Designing an antibody against a bacterial DUF4148 domain-containing protein

A proline sits at the start of a helix in this DUF4148 domain-containing protein, with an arginine beside it and small alanines farther along. An antibody Fv is modelled against this patch. Every structure and outcome here is a computer prediction, and none is a laboratory measurement.

Target sequence: MLAVASATPVLAGPDETPGIDRREQRQEERIQDGVRSGALTPREAAKLEAEQARIRAKEQAMKADGVVTRGERKELQRDLDRSSRHIAREKHDKQGR

Starting antibody: VH: QVQLVQSGAEVKKPGSSVKVSCKASGGTFSNLTASWVRQAPGQGLEWMGGIITEFDLINYAQKFQGRVTITADESTSTAYMELSSLRSEDTAVYYCARVSDSGSGDSDSYFYALEIWGQGTTVTVSS VL: QSALTQPASVSASPGQSITISCTGTSSDVGGIRYVSWYQQHPGKAPKLLIFDVNKRPSGVSHRFSGSKSGNTASLTISGLQAEDEADYYCASGITVINIVFGTGTKVTVL

In silico complex, binder last:
Amino acid sequence: MLAVASATPVLAGPDETPGIDRREQRQEERIQDGVRSGALTPREAAKLEAEQARIRAKEQAMKADGVVTRGERKELQRDLDRSSRHIAREKHDKQGR
Amino acid sequence: QVQLVQSGAEVKKPGSSVKVSCKASGGTFSNLTASWVRQAPGQGLEWMGGIITEFDLINYAQKFQGRVTITADESTSTAYMELSSLRSEDTAVYYCARVSDSGSGDSDSYFYALEIWGQGTTVTVSS
Amino acid sequence: QSALTQPASVSASPGQSITISCTGTSSDVGGIRYVSWYQQHPGKAPKLLIFDVNKRPSGVSHRFSGSKSGNTASLTISGLQAEDEADYYCASGITVINIVFGTGTKVTVL
């Protein structure tokens, strides 16, 4: 019998969003890398940071009653998908400057 | 020319809060972009946090996260910084500062440089 | 977040030139990509001297110049004068909502 190597996942509490949290951190790192490399100007980075802040504020509002529904989780993931595309686009456009 | 005028000196007890105001005069603040910087006696400059009202964006240095609140009132051209749970090591001069308003197409070069400074507000925390 | 590294003090005689270093790391916010320099006389607010590594605001003397090499930015004061005795800070960051100051350098005119 071959056991799967990974530990049993810890179930997220009803107001926890660990997958979304990881994406938020990773997108923040992409923005910071863009500034360090010059792929993002300070103003472009601030615009992207504002998008990130709006997603976090929406997440906090959804967590206010102690439950984040499946539909709310999907909405946050769609917001992160759009923000991810904006990060990639702004970094690409700066490279052509 | 824009000037930043801060509220007056304050003496506070440990555990209390202080709220410092920073009013701009001589300009329009429909788009307030400001930082708060403190300096303890004999020490260097320390960034506390900043606000960009154009983007509804506020950020704090990790050291102050949970104790500092930065707000702005565009109608009065005034930014505020409130620091709670004061300790003796919070004794410092508190400055507000902002970028200049850029009128050119290359305004991104000025988005981080603090050109305009308030006179500073001395906050003393003592028992 | 870590401060950018500067020498604690530098001194020289009037008329000499001095250079103040400001060193970041690859992990610092913004790195040395967008660097500004500030002068502070005792009891006064800081004054912007240099932005964007090497650009001077209107009204700042041509005796102040900036440069960058690798992860180190430098401020040079040529023709040192008594009024240049002050504290000097570099700063770097992404925007006004994410700034890191250097440790500061006291300049003494002998």

Numbering runs sequentially along each chain, not by an antibody scheme. Each trial mutates the parent sequence, meaning the best design so far, and is compared with it.

Q: Trial 1 changes heavy-chain D to S at position 108 and light-chain G to E at position 31. D108 hydrogen-bonds to target T41 and lies against R43, while G31 grazes target R36. Does this affect predicted binding at all?

A: Yes, it weakens it. The model finds no reliable placement for the variant, so contacts cannot explain the loss.

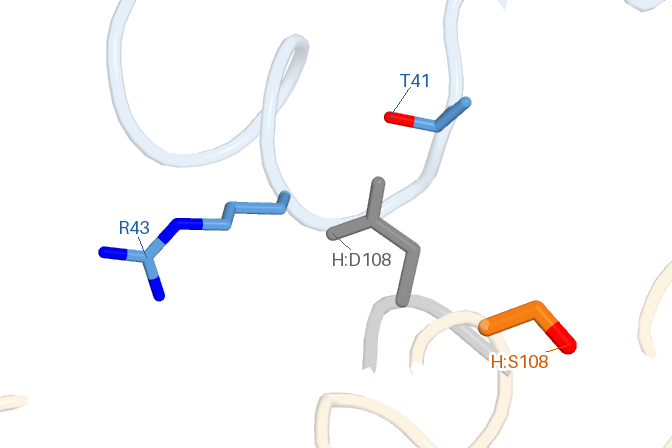
Heavy-chain D to S at position 108 near target T41 and R43, with the old side chain gray, the new one orange and target residues blue. These views use one predicted model apiece and draw its polar contacts as dashes; some don't hold up in repeat predictions, and the text doesn't count them.

Q: Trial 2 changes heavy-chain F to M at position 55 and light-chain Y to L at position 34. F55 rests on target A46, K47 and A50, and Y34 on target V35 and P42. Is this a predicted gain or loss?

A: A loss, with no dependable pose. Both aromatic rings go, and flexible replacements may cover these surfaces less well.

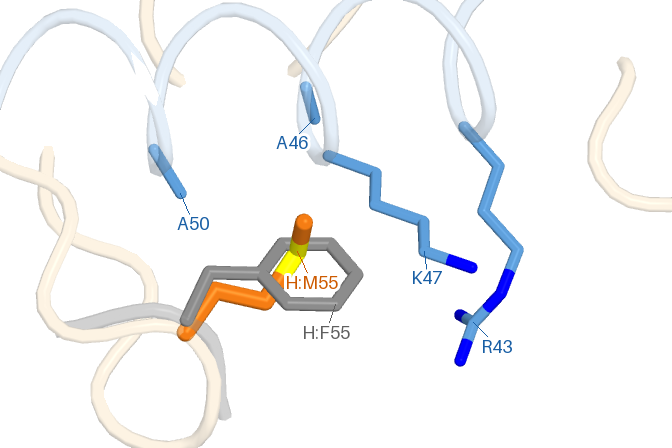
Heavy-chain F to M at position 55, overlaid on the earlier pose, with target R43, A46, K47 and A50.

Q: Trial 3 changes heavy-chain F to I at position 111, and light-chain S to R at position 26 and G to A at position 31. F111 covers target P42, R43 and A46; S26 makes a backbone hydrogen bond to target R36, which G31 grazes. True or false: predicted binding strengthens.

A: False; it gets weaker, and the placement is uncertain. Losing a ring against the proline is one possible cause.

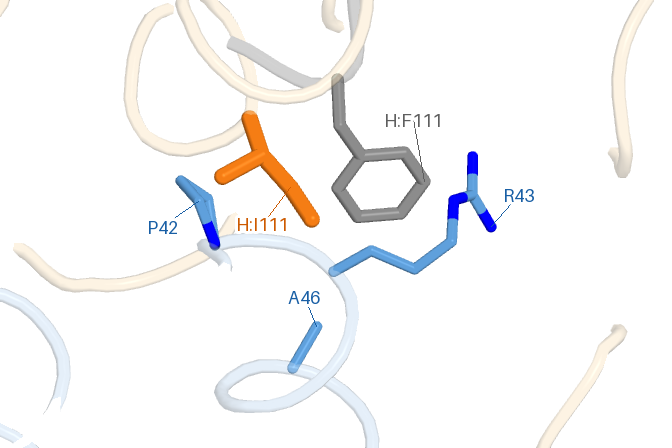
Heavy-chain F to I at position 111, with target P42, R43 and A46.

Q: Trial 4 changes heavy-chain L to Y at position 57, and light-chain V to A at position 29 and I to T at position 97. L57 touches target A46, E49 and A50; the other two have no steady contact. Does predicted binding go down?

A: No, it goes up greatly, and this becomes the parent sequence. Y57 lies along target E49, A50 and A53, light-chain A29 brushes target Q32, and T97 makes no steady contact. Heavy-chain F55 gains a backbone hydrogen bond to target R54, and heavy-chain Y112 meets target P42. Small alanines plausibly let a flat ring approach the helix, though the three mutations share the credit.

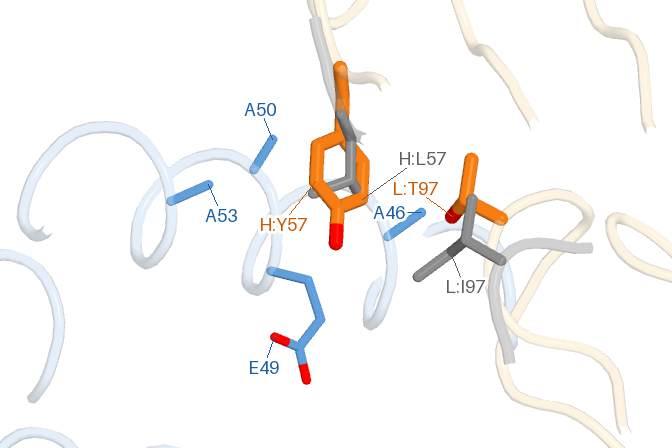
Heavy-chain L to Y at position 57 and light-chain I to T at position 97, with target A46, E49, A50 and A53.

Q: Trial 5 changes heavy-chain S to E at position 109 and light-chain S to R at position 26. S109 skims target P42, and S26 has its backbone hydrogen bond to target R36. How does predicted binding stack up against the parent sequence?

A: Roughly level, so the parent sequence stays. E109 has no steady contact. R26 keeps the bond, probably because it needs no particular side chain, but brings a like charge near R36.

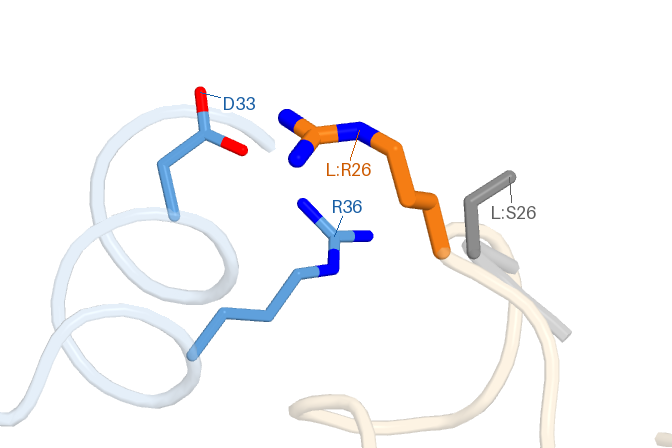
Light-chain S to R at position 26, with target D33 and R36.

Q: Trial 6 changes heavy-chain Y to F at position 112 and light-chain Y to V at position 34. Y112 touches target P42. Y34 now contacts target V35, T41 and P42 and hydrogen-bonds to the L40 backbone. Does this sacrifice predicted strength?

A: Yes, it does. F112 leaves the proline, V34 only grazes V35, and heavy-chain D108 loses a salt bridge to target R43. Valine seems too short to span this loop.

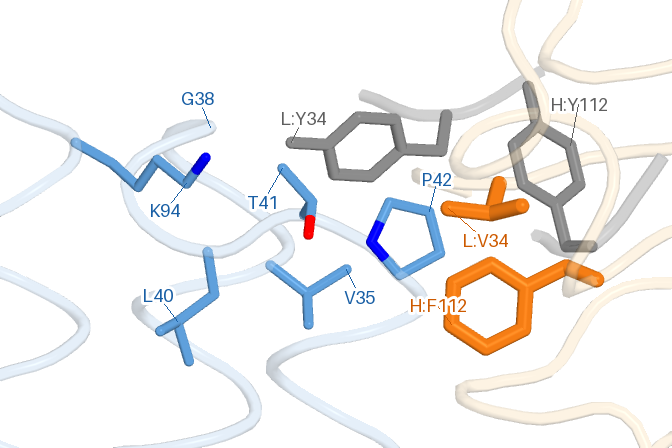
Light-chain Y to V at position 34 and heavy-chain Y to F at position 112, with target V35, G38, L40, T41, P42 and K94.

Q: Trial 7 changes heavy-chain Y to L at position 57 and S to K at position 109. Y57 covers target E49, A50 and A53, while S109 skims P42. Is there any effect on predicted binding?

A: Yes, it weakens. L57 misses A53, K109 only brushes target T41 and P42, and the light chain loses some packing. Leucine's shorter reach may contribute.

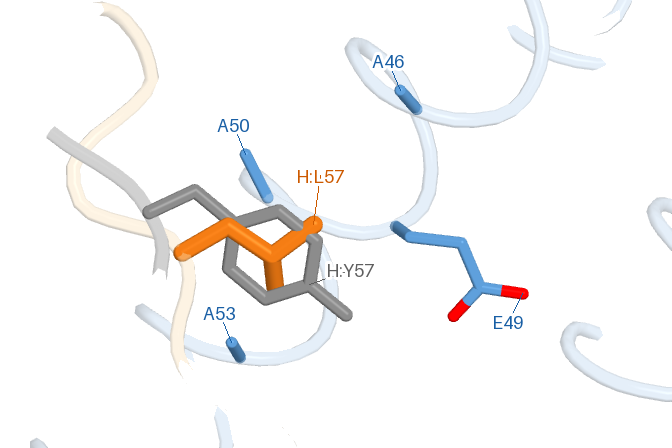
Heavy-chain Y to L at position 57, with target A46, E49, A50 and A53.

Q: Trial 8 changes light-chain Y to T at position 34 and T to M at position 95. Y34 spans target V35, L40, T41 and P42, and T95 touches target P42 and A46. Would the model call this a gain or a loss?

A: A large loss, with no credible pose. Threonine's hydroxyl probably cannot reach where tyrosine's does, and methionine may crowd the helix.

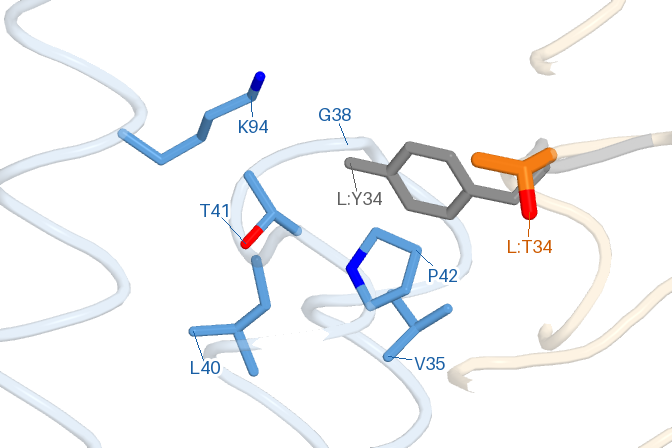
Light-chain Y to T at position 34, overlaid on the earlier pose, with target V35, G38, L40, T41, P42 and K94.

Q: Trial 9 changes light-chain Y to F at position 34 and G to S at position 93. Y34 hydrogen-bonds to the target L40 backbone, and G93 grazes target V35. True or false: binding is expected to improve.

A: False; it is predicted to weaken. F34 still touches target V35 and P42 but loses T41 and the hydrogen bond, and S93 has no steady contact. This suggests the hydroxyl matters, although it is not tested alone.

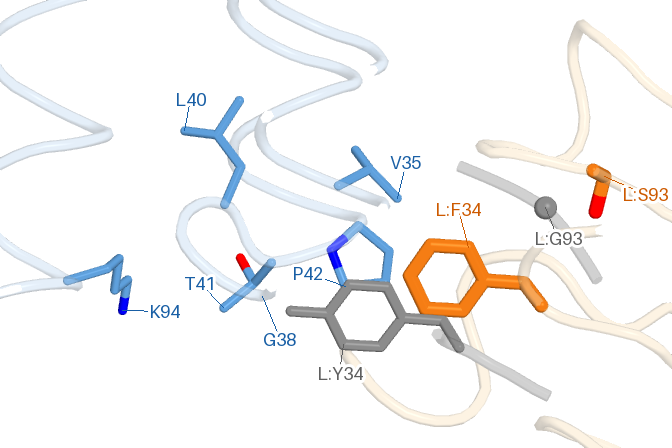
Light-chain Y to F at position 34 and G to S at position 93, with target V35, G38, L40, T41, P42 and K94.

Q: Trial 10 changes heavy-chain E to S at position 54 and Y to V at position 57. E54 forms a salt bridge with target R43, and Y57 lies over target E49, A50 and A53. Does modelled binding fall?

A: Yes, steeply, and no trustworthy pose emerges. A charge pair and a broad ring go together, and either could be responsible.

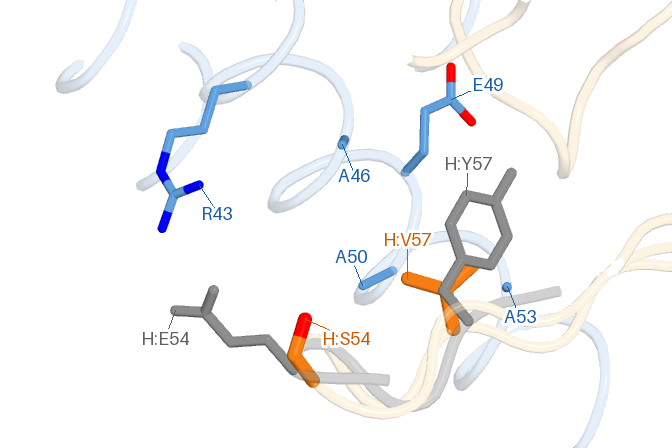
Heavy-chain Y to V at position 57 and E to S at position 54, with target R43, A46, E49, A50 and A53.

Q: Trial 11 changes heavy-chain Y to L at position 57 and F to G at position 111. Y57 covers target E49, A50 and A53, and F111 covers P42, R43 and A46. How does predicted binding compare with the parent sequence?

A: Far behind it, with the placement unresolved. The loss exceeds that of trial 7, which also has L57, hinting that removing the F111 side chain is costly.

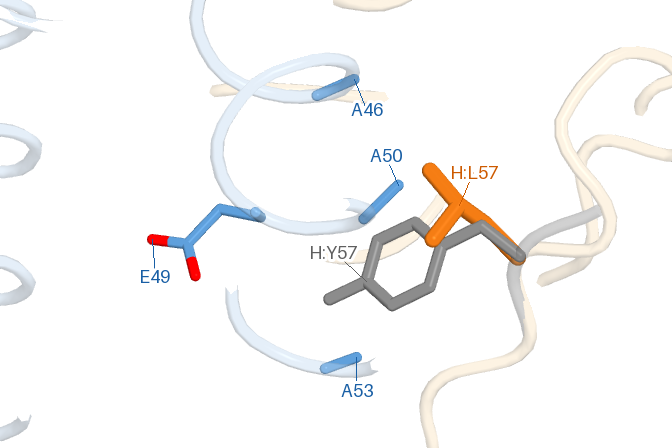
Heavy-chain Y to L at position 57, overlaid on the earlier pose, with target A46, E49, A50 and A53.

Q: Trial 12 changes heavy-chain E to D at position 54 and light-chain I to T at position 94. E54 pairs with target R43, and I94 sits against target V35 and A45. Is predicted strength given up?

A: Yes, a great deal, and the model cannot settle on a pose. Aspartate keeps the charge but may fall short of R43, while threonine puts a polar group on a nonpolar patch.

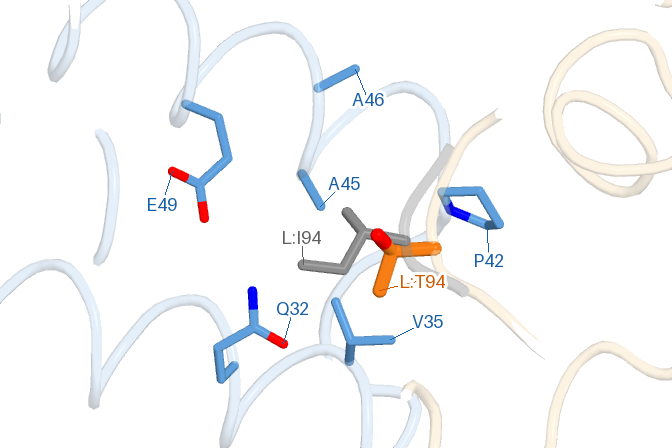
Light-chain I to T at position 94, with target Q32, V35, P42, A45, A46 and E49.

Q: Trial 13 changes heavy-chain I to Y at position 52 and F to S at position 111, and light-chain G to D at position 30. I52 grazes target A46, F111 covers target P42, R43 and A46, and G30 skims target V35 and R36. Does predicted binding change at all?

A: Yes, it weakens sharply, without a reliable pose. This fits a need for the F111 ring, though either other mutation could contribute.

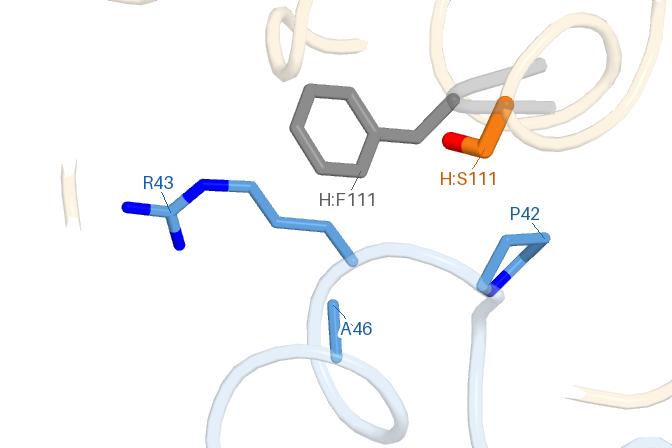
Heavy-chain F to S at position 111, with target P42, R43 and A46.

Q: Trial 14 changes heavy-chain Y to L at position 57 and light-chain A to V at position 29. Y57 contacts target E49, A50 and A53, and A29 brushes Q32. Is that a computed gain or loss?

A: A loss. V29 rests on Q32, but L57 keeps only E49, and heavy-chain F55 loses its bond to target R54. Of trial 4's mutations only light-chain T97 remains, so it apparently cannot supply that whole gain alone.

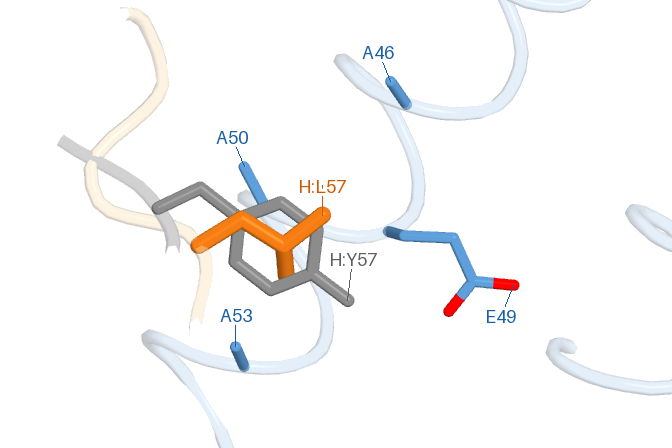
Heavy-chain Y to L at position 57, with target A46, E49, A50 and A53.

Q: Trial 15 changes heavy-chain E to Y at position 54 and F to Y at position 55. E54 pairs with target R43; F55 touches target R43, A46 and K47, with a backbone hydrogen bond to R54. True or false: modelled binding strengthens.

A: False; it gets much weaker, and no convincing pose remains. Tyrosine cannot form the salt bridge, and the extra hydroxyl at position 55 may also fit poorly.

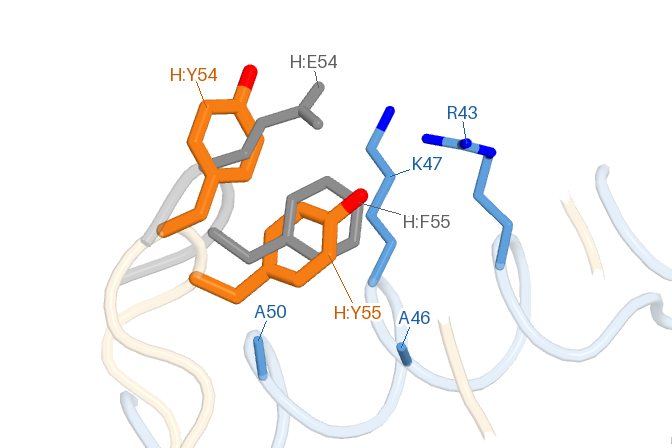
Heavy-chain F to Y at position 55 and E to Y at position 54, with target R43, A46, K47 and A50.

Q: Trial 16 changes heavy-chain N to R at position 31 and light-chain G to W at position 30. N31 has no steady contact, and G30 skims target V35 and R36. Does predicted binding drop?

A: No, it rises, and this becomes the parent sequence. W30 lies against target Q32, V35 and E49, and light-chain A29 gains a backbone hydrogen bond to target R36. Heavy-chain D108 exchanges its target R43 salt bridge for a hydrogen bond to T41. Since R31 makes no steady contact, the large ring bridging two helices is the likelier cause.

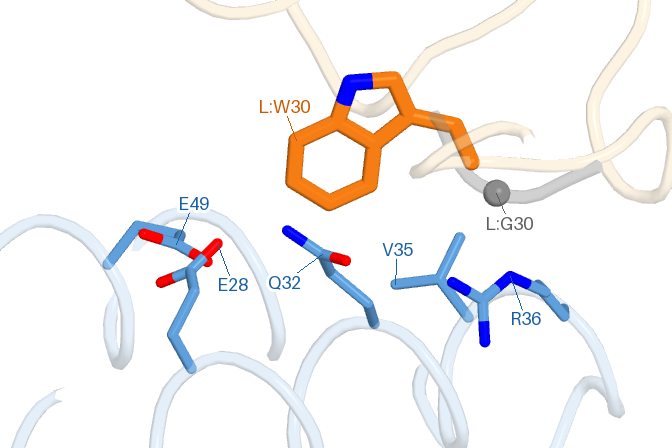
Light-chain G to W at position 30, with target E28, Q32, V35, R36 and E49.

Q: Trial 17 changes heavy-chain D to P at position 108 and light-chain I to A at position 99. D108 touches and hydrogen-bonds to target T41, while I99 has no steady contact. Where does predicted binding stand against the parent sequence?

A: Ahead of it, so both mutations are kept. Neither new residue steadily touches the target, though light-chain Y34 gains target G38. The contacts do not really explain the gain; proline may stiffen the loop in a way the serine of trial 1 cannot.

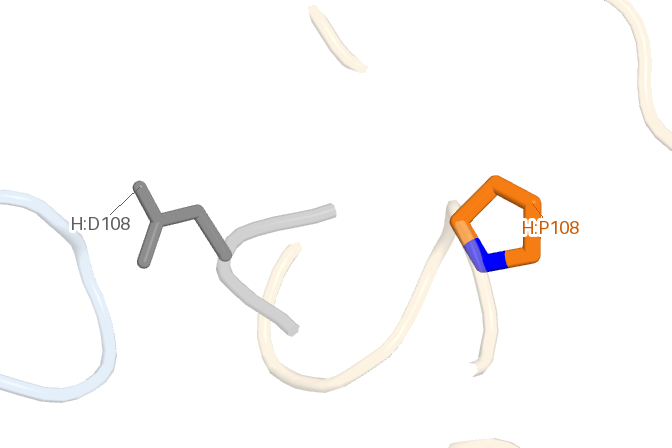
Heavy-chain D to P at position 108, with the old antibody overlaid on the new pose and no target residue near enough to draw.

The best design carries the mutations of trials 4, 16 and 17. It is predicted to bind far better than the starting antibody, with a confidently modelled interface.

Final antibody: VH: QVQLVQSGAEVKKPGSSVKVSCKASGGTFSRLTASWVRQAPGQGLEWMGGIITEFDYINYAQKFQGRVTITADESTSTAYMELSSLRSEDTAVYYCARVSDSGSGDSPSYFYALEIWGQGTTVTVSS VL: QSALTQPASVSASPGQSITISCTGTSSDAWGIRYVSWYQQHPGKAPKLLIFDVNKRPSGVSHRFSGSKSGNTASLTISGLQAEDEADYYCASGITVTNAVFGTGTKVTVL

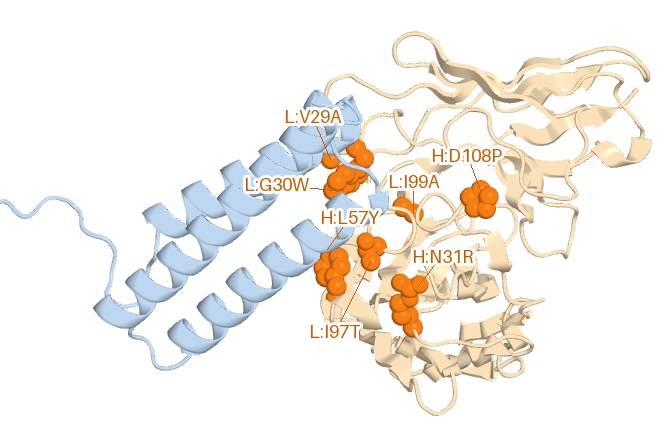
The final complex, with the target pale blue, the antibody pale orange and side chains that differ from the start as orange spheres.

The predictions favor aromatic rings over this target's proline and alanines: heavy-chain F111 and Y112 at target P42, heavy-chain F55 at target A46 and K47, and heavy-chain Y57 at target A50 and A53. On the light chain, they favor W30 across target Q32, V35 and E49, and nonpolar I94 near target A45. They also favor two polar anchors, heavy-chain E54 paired with target R43 and light-chain Y34 bonded to the target L40 backbone.

They disfavor shrinking those rings, removing the Y34 hydroxyl, shortening or neutralizing E54, and making I94 polar. An acid at heavy-chain position 108 appears dispensable, and heavy-chain R31 ends up near the like-charged target R43, so it is not a clear asset. Because every trial combines mutations, each single-position preference remains an inference.